Client: The target is a bacterial glyoxalase: MNFEKLVPNIFYVDITDGLIMFVDCLGFTIGHDEIKSDQPFCVLEKDGLRINLFENEALAKEHSPEFRLVTKNIKEVYRKVSKSYPEFLHPNLKEITLRSWGAKEFALKDKQLGIIIQHW

The starting binder is this nanobody: QVQLQESGGGLVQAGGSLRLSCTTSGFISNILTLSWFRQAPGEEREFVGRITLRSGELRYADSVKGRFTISRDNAKNTFYLQMNSLKTEDTAVYYCAALAVGRPLRYWGQGTQVTVSS

The predicted pose of the binder on its target:
């Protein structure tokens, strides 16, 4: 059995909020774009990662995902977030913190999801 | 494509007021957000405020809340930053920015200087 990629589906009430998080803040780019359709969605891409972003209120209300983005550039990400997107700093992990298992991390939160930015 | 042009910068005394304007042109129906950022000498660019055009939702940096107000005049395709109770730490180049559907997604104006003297 062979799998090639994991591609999460992420649902927002307003897809613009997802574009602010993933494109503006985290630097993803749009690969496939149906944002102006009757059922808005897009494919987001960065560094070989793919995320499907959907506008769907019912599914957005049922799902509150949390995941990690592992990076070598955690200080750069933290500076950009704290200067340009401070509303995304998660109140429970606002600062780069060294964990007992050896990782440095801080967390993002928006209306829909949580993201741990992590460096090993 | 989207073009952004700032105006209204200048020299003002602390406690004073200034209104910045950003005129949008081109494929403006594709714009999702309009934002103000600023950059002081030797500092990184920092967020000032944003409006999400579909919802009308406004967000401001904590350092400017209660002093700065974003507004729009759709007839003129103009986006404003009203800056009141200005402080010397508000001295910066102020940039208008747009997030828009298409490629590229992010557009920047050239900036306008705001200098607050004590």
């Amino acid at each position: 059995m062979n799998f090639e990629k994991l591609v999460p589906n992420i649902f927002y009430v307003d897809i613009t909020d997802g574009l602010i998080m993933f494109v503006d803040c985290l630097g993803f780019t749009i690969g496939h774009d149906e944002i102006k359709s009757d059922q808005p969605f897009c494919v987001l891409e960065k560094d070989g990662l793919r995320i499907n972003l959907f506008e769907n209120e019912a599914l957005a209300k049922e799902h509150s995902p949390e995941f990690r983005l592992v990076t070598k550039n955690i200080k750069e990400v933290y500076r950009k977030v704290s200067k340009s997107y401070p509303e995304f700093l998660h109140p429970n992990l606002k600062e780069i913190t060294l964990r007992s298992w050896g990782a440095k991390e801080f967390a993002l939160k928006d209306k829909q999801l949580g993201i741990i930015i992590q460096h090993w | 494509q989207v073009q952004l042009q700032e105006s209204g910068g200048g020299l003002v005394q602390a406690g004073g007021s200034l209104r910045l304007s950003c005129t949008t042109s081109g494929f403006i129906s594709n714009i999702l957000t309009l934002s103000w950022f600023r950059q002081a000498p030797g500092e990184e660019r920092e967020f000032v405020g944003r409006i999400t055009l579909r919802s009308g939702e406004l967000r401001y940096a904590d350092s400017v809340k209660g002093r700065f107000t974003i507004s729009r005049d759709n007839a003129k395709n103009t986006f404003y930053l009203q800056m009141n109770s200005l402080k010397t730490e508000d001295t910066a180049v102020y940039y208008c920015a747009a997030l828009a559907v298409g490629r590229p997604l992010r557009y920047w104006g050239q900036g306008t200087q705001v200098t607050v003297s004590s």

How does it sit?

Consultant: All structures and outcomes here are computed predictions, with no experiment behind them. Numbering runs sequentially along each chain, without an antibody scheme.

The nanobody uses both loops and framework. Its T33, R50, L99 and L105 cover a hydrophobic patch formed by target L19, I20, V23 and I30. Binder R50, R54 and R106 reach acidic side chains, while framework residues F37 and E44 through F47 lie along the target helix bearing R79, K83 and S84.

Client: The first candidate changes the binder by T52→I and E57→K. How does it do?

Consultant: It scores about level with the start, which remains the incumbent. In CDR2, I52 keeps the contact with target T16 and adds I20. Binder E57 pairs with target K111 but sits near the like-charged D17; lysine pairs with D17 and sits near K111. That probably trades one repulsion for another.

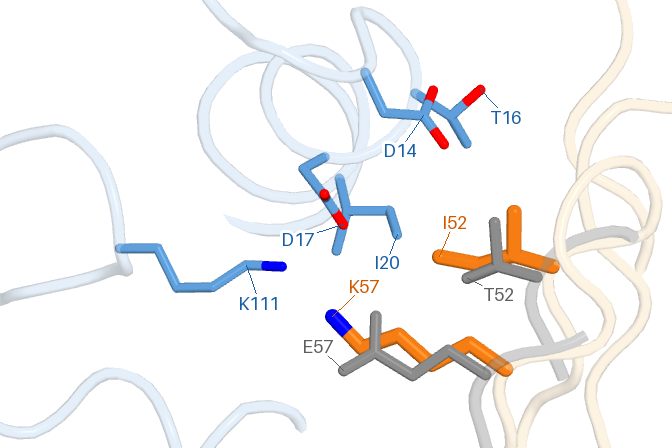
T52→I and E57→K near target T16, D17, I20 and K111, with old side chains gray, new ones orange and target residues blue. Throughout, dashed lines are the polar contacts of just the one model drawn; some don't hold up in repeat predictions, and the text doesn't count them.

Client: What about R50→F with L105→F?

Consultant: That scores far below the incumbent. R50 in CDR2 normally rests on target I20 and forms a salt bridge with E87, while L105 in CDR3 covers target V23 and I30. The candidate cannot be placed reliably, so lost charge and excess bulk are only possible explanations.

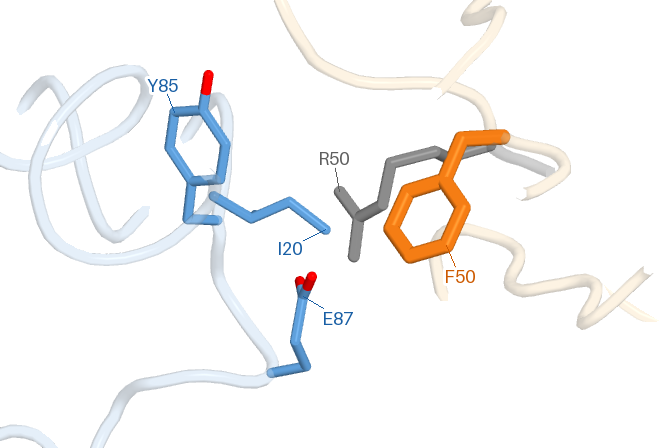
R50→F laid onto the earlier design's pose, beside target I20, Y85 and E87.

Client: And S55→Q with R106→N?

Consultant: It also falls far below, with no dependable pose. S55 in CDR2 has no regular partner, whereas R106 in CDR3 pairs with target D24. Neutral asparagine cannot form that salt bridge, a plausible cost, though either change could contribute.

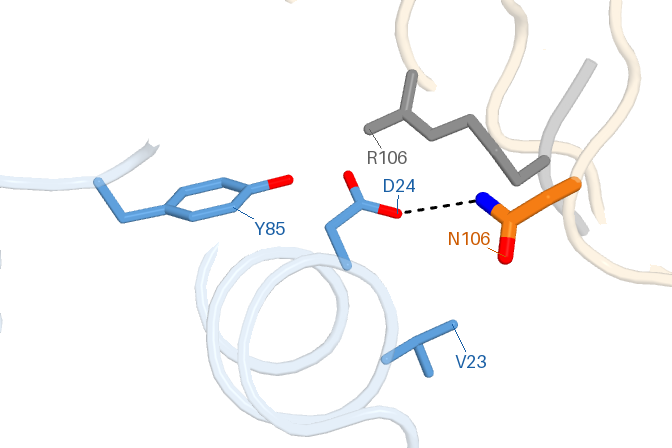
R106→N beside target V23, D24 and Y85.

Client: Suppose T52→I comes with R106→K.

Consultant: This candidate scores above the start and becomes the incumbent, carrying both changes forward. Isoleucine again spans target T16 and I20, plausibly burying more of the hydrophobic patch than threonine. K106 keeps a positive charge against target D24, though here without arginine's salt bridge. Neither change appears alone, so the credit belongs to the pair.

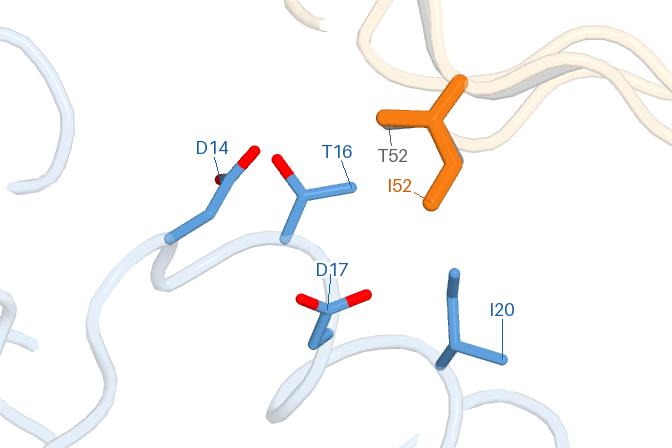
T52→I beside target T16 and I20.

Client: How do R50→H and R103→N fare?

Consultant: They score below the incumbent. H50 loses the bridge to target E87 and only grazes I20. In CDR3, N103 rests on target I30 but lacks arginine's hydrogen bonds to the backbone of I30 and G31. Both replacements seem too short, and a new contact between binder F37 and target Y85 apparently fails to compensate.

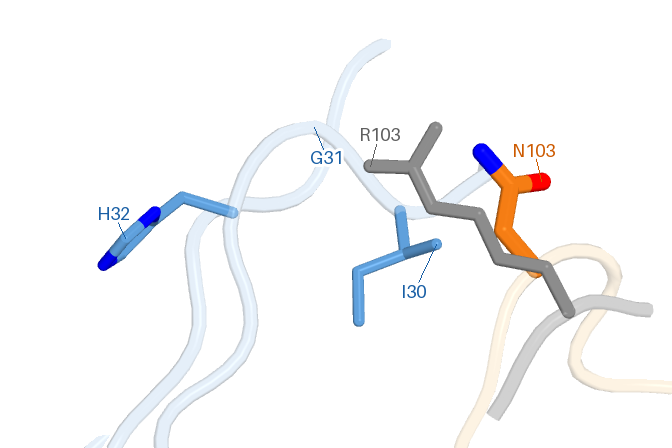
R103→N beside target I30, G31 and H32.

Client: What happens with R59→S and L105→V?

Consultant: The candidate scores roughly even, so the incumbent stays. Serine gives up the contact that CDR2's R59 makes with target E87, while valine still reaches target V23 and I30. Binder F47 and L99 pick up target P86 and I20, respectively. Neither original side chain looks essential.

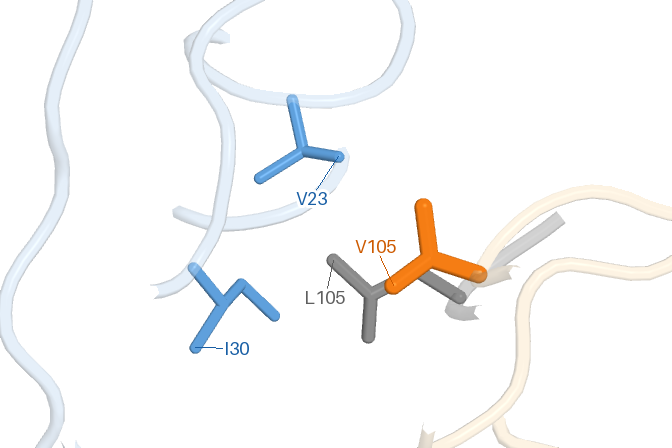
L105→V beside target V23 and I30.

Client: And N30→T with R54→Y?

Consultant: That lands far below the incumbent, and its placement is uncertain. N30 in CDR1 ordinarily hydrogen-bonds to target K36, and R54 in CDR2 bridges target D14 and E55. Tyrosine offers those carboxylates no positive charge, which may explain part of the drop.

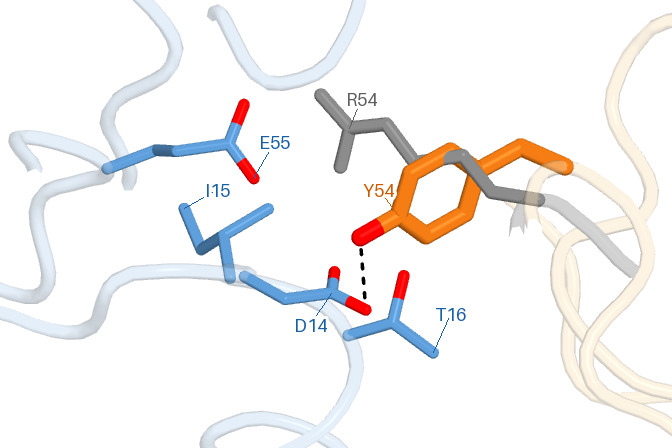
R54→Y beside target D14, I15, T16 and E55.

Client: What do N30→D and L32→N do together?

Consultant: They score far below the incumbent. Aspartate might seem a natural partner for target K36, and L32, also in CDR1, only brushes target T16 and L19. Yet no trustworthy pose emerges, and the old contacts do not explain so large a loss.

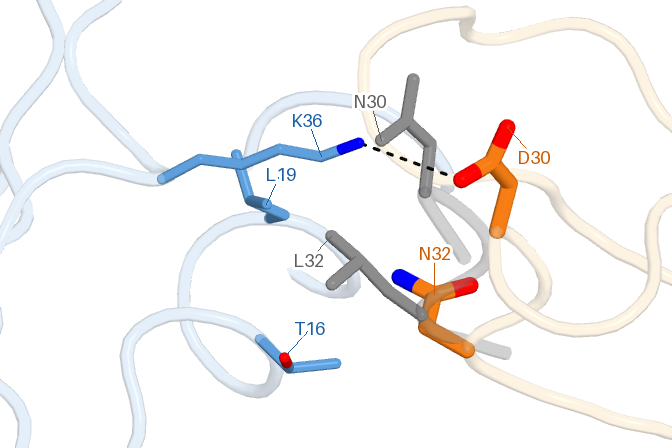
L32→N and N30→D near target T16, L19 and K36.

Client: How about R54→N and R59→K?

Consultant: This pair scores below the incumbent. K59 lies against target E87 as arginine does, but N54 loses the salt bridges to target D14 and E55 and finds no replacement. That suggests this acidic site favors a long, positive side chain.

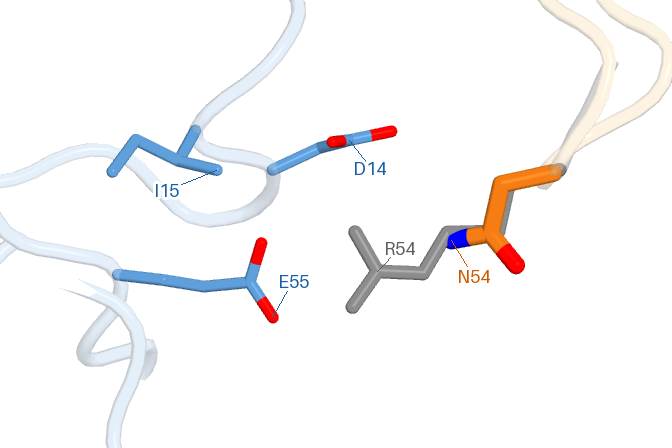
R54→N beside target D14, I15 and E55.

Client: And L32→Y with R50→K?

Consultant: It scores far below, and the model cannot settle on a pose. Lysine keeps the charge but lacks arginine's flat guanidinium group, so it may not serve target I20 and E87 together. Tyrosine could equally be too bulky where L32 skims target T16 and L19.

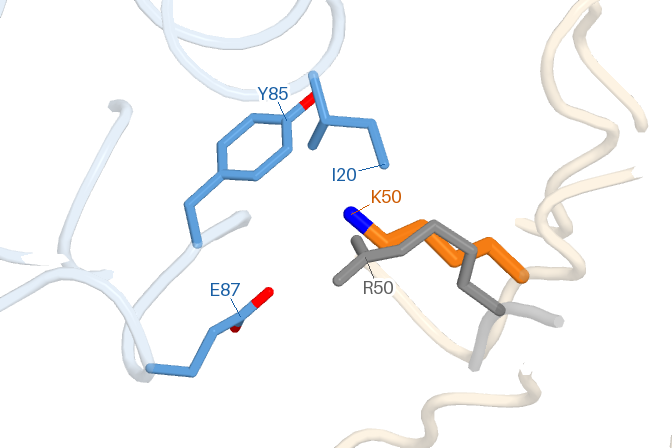
R50→K beside target I20, Y85 and E87.

Client: What comes of V101→T and P104→K in CDR3?

Consultant: Together they score above the incumbent, and both are kept. V101 touches target I35 and K36, while T101 retains only I35. Position 104 has no lasting contact before or after. Nearby, binder G102 gains a backbone hydrogen bond to target D33 and binder L99 spreads onto target I20 and V23, although R103 loses its bonds to the target backbone. Replacing the rigid proline may let the loop settle differently, but threonine could contribute too.

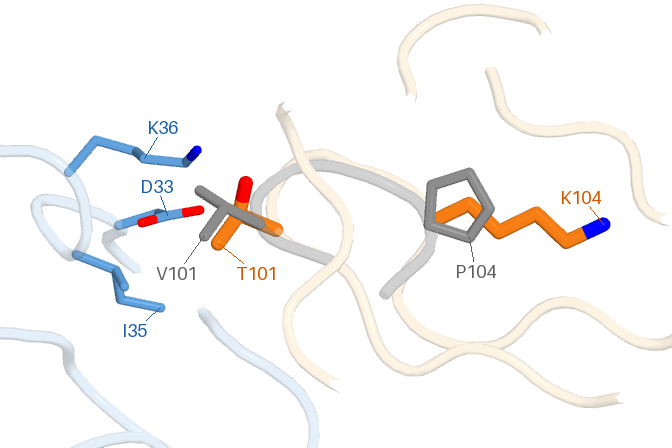
V101→T and P104→K with target D33, I35 and K36.

Client: What if R54→K accompanies the reversal T101→V?

Consultant: That scores below the new incumbent. K54 pairs with target E55 but misses D14, perhaps because its compact charged tip cannot span both. V101 regains target K36, yet the bond from binder G102 to target D33 disappears. Either loss could matter.

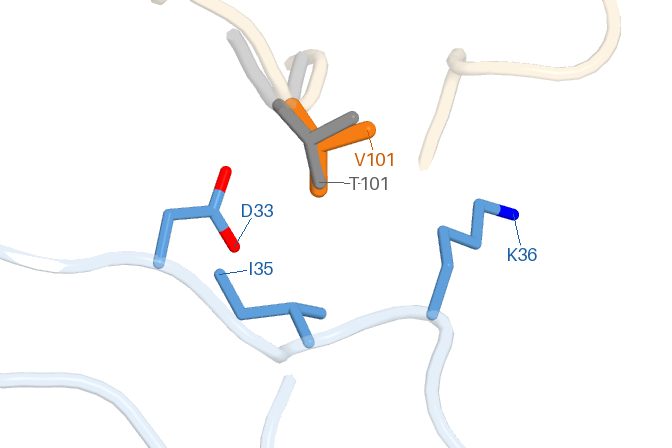
T101→V beside target D33, I35 and K36.

Client: And N30→Q with E57→W?

Consultant: The candidate comes in far below. N30 by now only grazes target K36, and glutamine finds no stable partner. Tryptophan removes the like charge near target D17 but sacrifices the salt bridge to K111, hardly touching that residue. Binder L99 also loses target V23. The bridge may be worth more than relief from the repulsion.

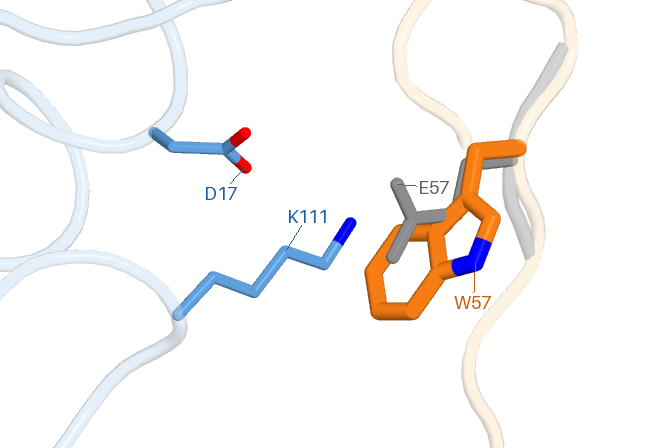
E57→W beside target D17 and K111.

Client: Where do R50→N and L99→K land?

Consultant: Far below the incumbent, without a reliable pose. L99 in CDR3 nestles among target L19, I20, V23 and D24, so lysine would put a charge on a mostly hydrophobic surface. Asparagine at 50 probably cannot replace arginine's reach to target I20 and E87 either.

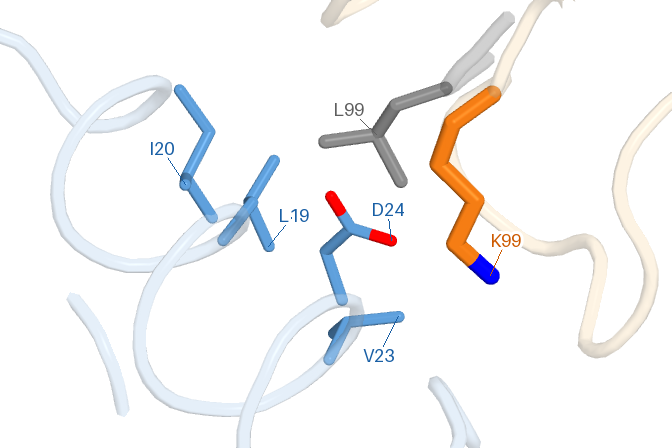
L99→K beside target L19, I20, V23 and D24.

Client: What about L53→V and L105→G?

Consultant: This candidate scores above the incumbent and replaces it, with both changes retained. Position 53 in CDR2 has no consistent contact either way. Glycine gives up leucine's packing on target V23, T29 and I30, just brushing I30. Meanwhile binder L32, T101 and R103 gain contacts with target I35, K36 and T29, respectively. A smaller, more flexible residue may let the loops seat better, though the effect of V53 cannot be separated out.

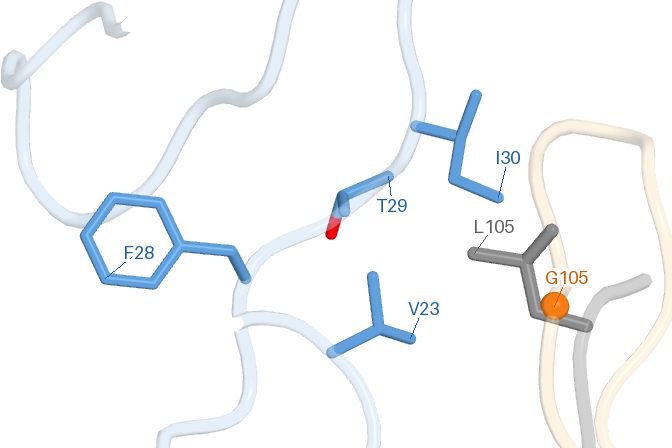
L105→G beside target V23, F28, T29 and I30.

Client: And R103→E with K106→R?

Consultant: They score below the incumbent, where R103 now rests on target T29 and pairs with E45. Glutamate loses that bridge, only skims target T29 and I30, and may be repelled by E45. R106 keeps the salt bridge that K106 now makes with target D24, but not its packing. Binder E44 also loses contact with target K83.

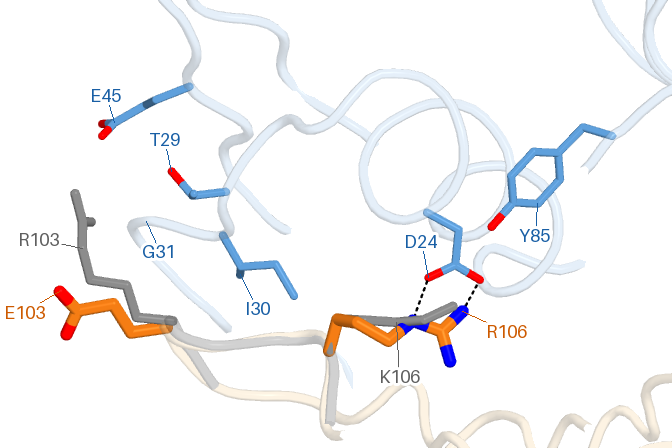
R103→E and K106→R near target D24, T29, I30 and E45.

Client: How does R50→G with A100→L compare?

Consultant: It scores far below the incumbent. Glycine abandons target I20 and E87, while L100 in CDR3 does no more than alanine to engage target I30. Binder R59 picks up target I20 and binder E46 meets target K83, but the framework loses F37's contact with target S84, along with E44's packing and F47's backbone hydrogen bond to target K83. R50 may therefore help seat the framework.

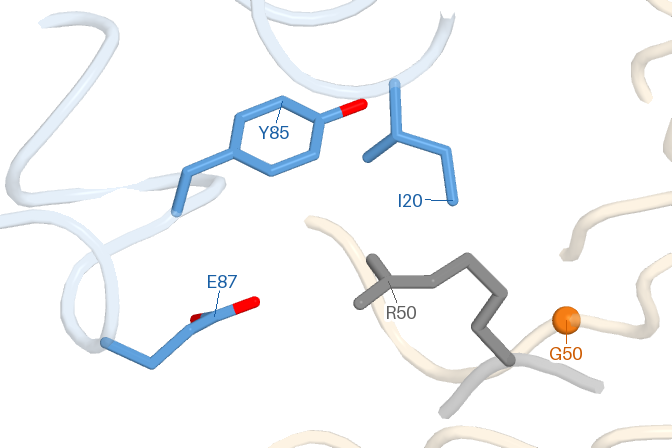
R50→G beside target I20, Y85 and E87.

Client: Which design is best overall?

Consultant: The one carrying T52→I, L53→V, V101→T, P104→K, L105→G and R106→K. It scores far above the start, and its interface is predicted with confidence.

Its sequence is: QVQLQESGGGLVQAGGSLRLSCTTSGFISNILTLSWFRQAPGEEREFVGRIIVRSGELRYADSVKGRFTISRDNAKNTFYLQMNSLKTEDTAVYYCAALATGRKGKYWGQGTQVTVSS

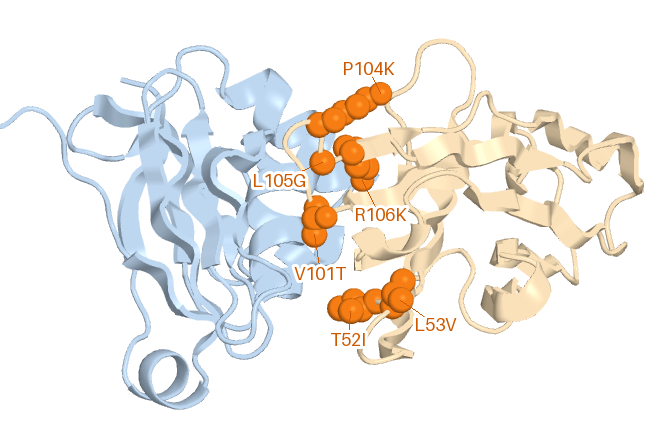
The whole final complex, with the target pale blue, the binder pale orange and side chains that differ from the start as orange spheres.

Client: So what does this target want from a binder?

Consultant: The predictions favor a hydrophobic center ringed by matched charges. Binder I52 and L99 supply aliphatic side chains that, with T33, cover the target helix from T16 to D24. Framework F37, E43, E44, R45 and F47 hold the region around target K83 and S84, partly through backbone hydrogen bonds.

Around that center, they favor arginine at binder 50 for target E87 and at 54 for target D14 and E55. Every candidate replacing either scores lower, even with lysine, although each carries a second change. They also favor positive side chains at binder 103 and 106, facing target E45 and D24, and glutamate at 57, facing target K111. In CDR3, the preferred combination has small, polar T101, lysine in place of proline at 104 and glycine at 105, with the G102 backbone bonded to target D33.

For predicted binding, avoid removing or reversing those positive charges, putting a charge at 99, or swapping E57 for a bulky aromatic. Treat binder N30 and L32 cautiously too: their contacts look modest, yet every candidate that alters either scores far below its incumbent.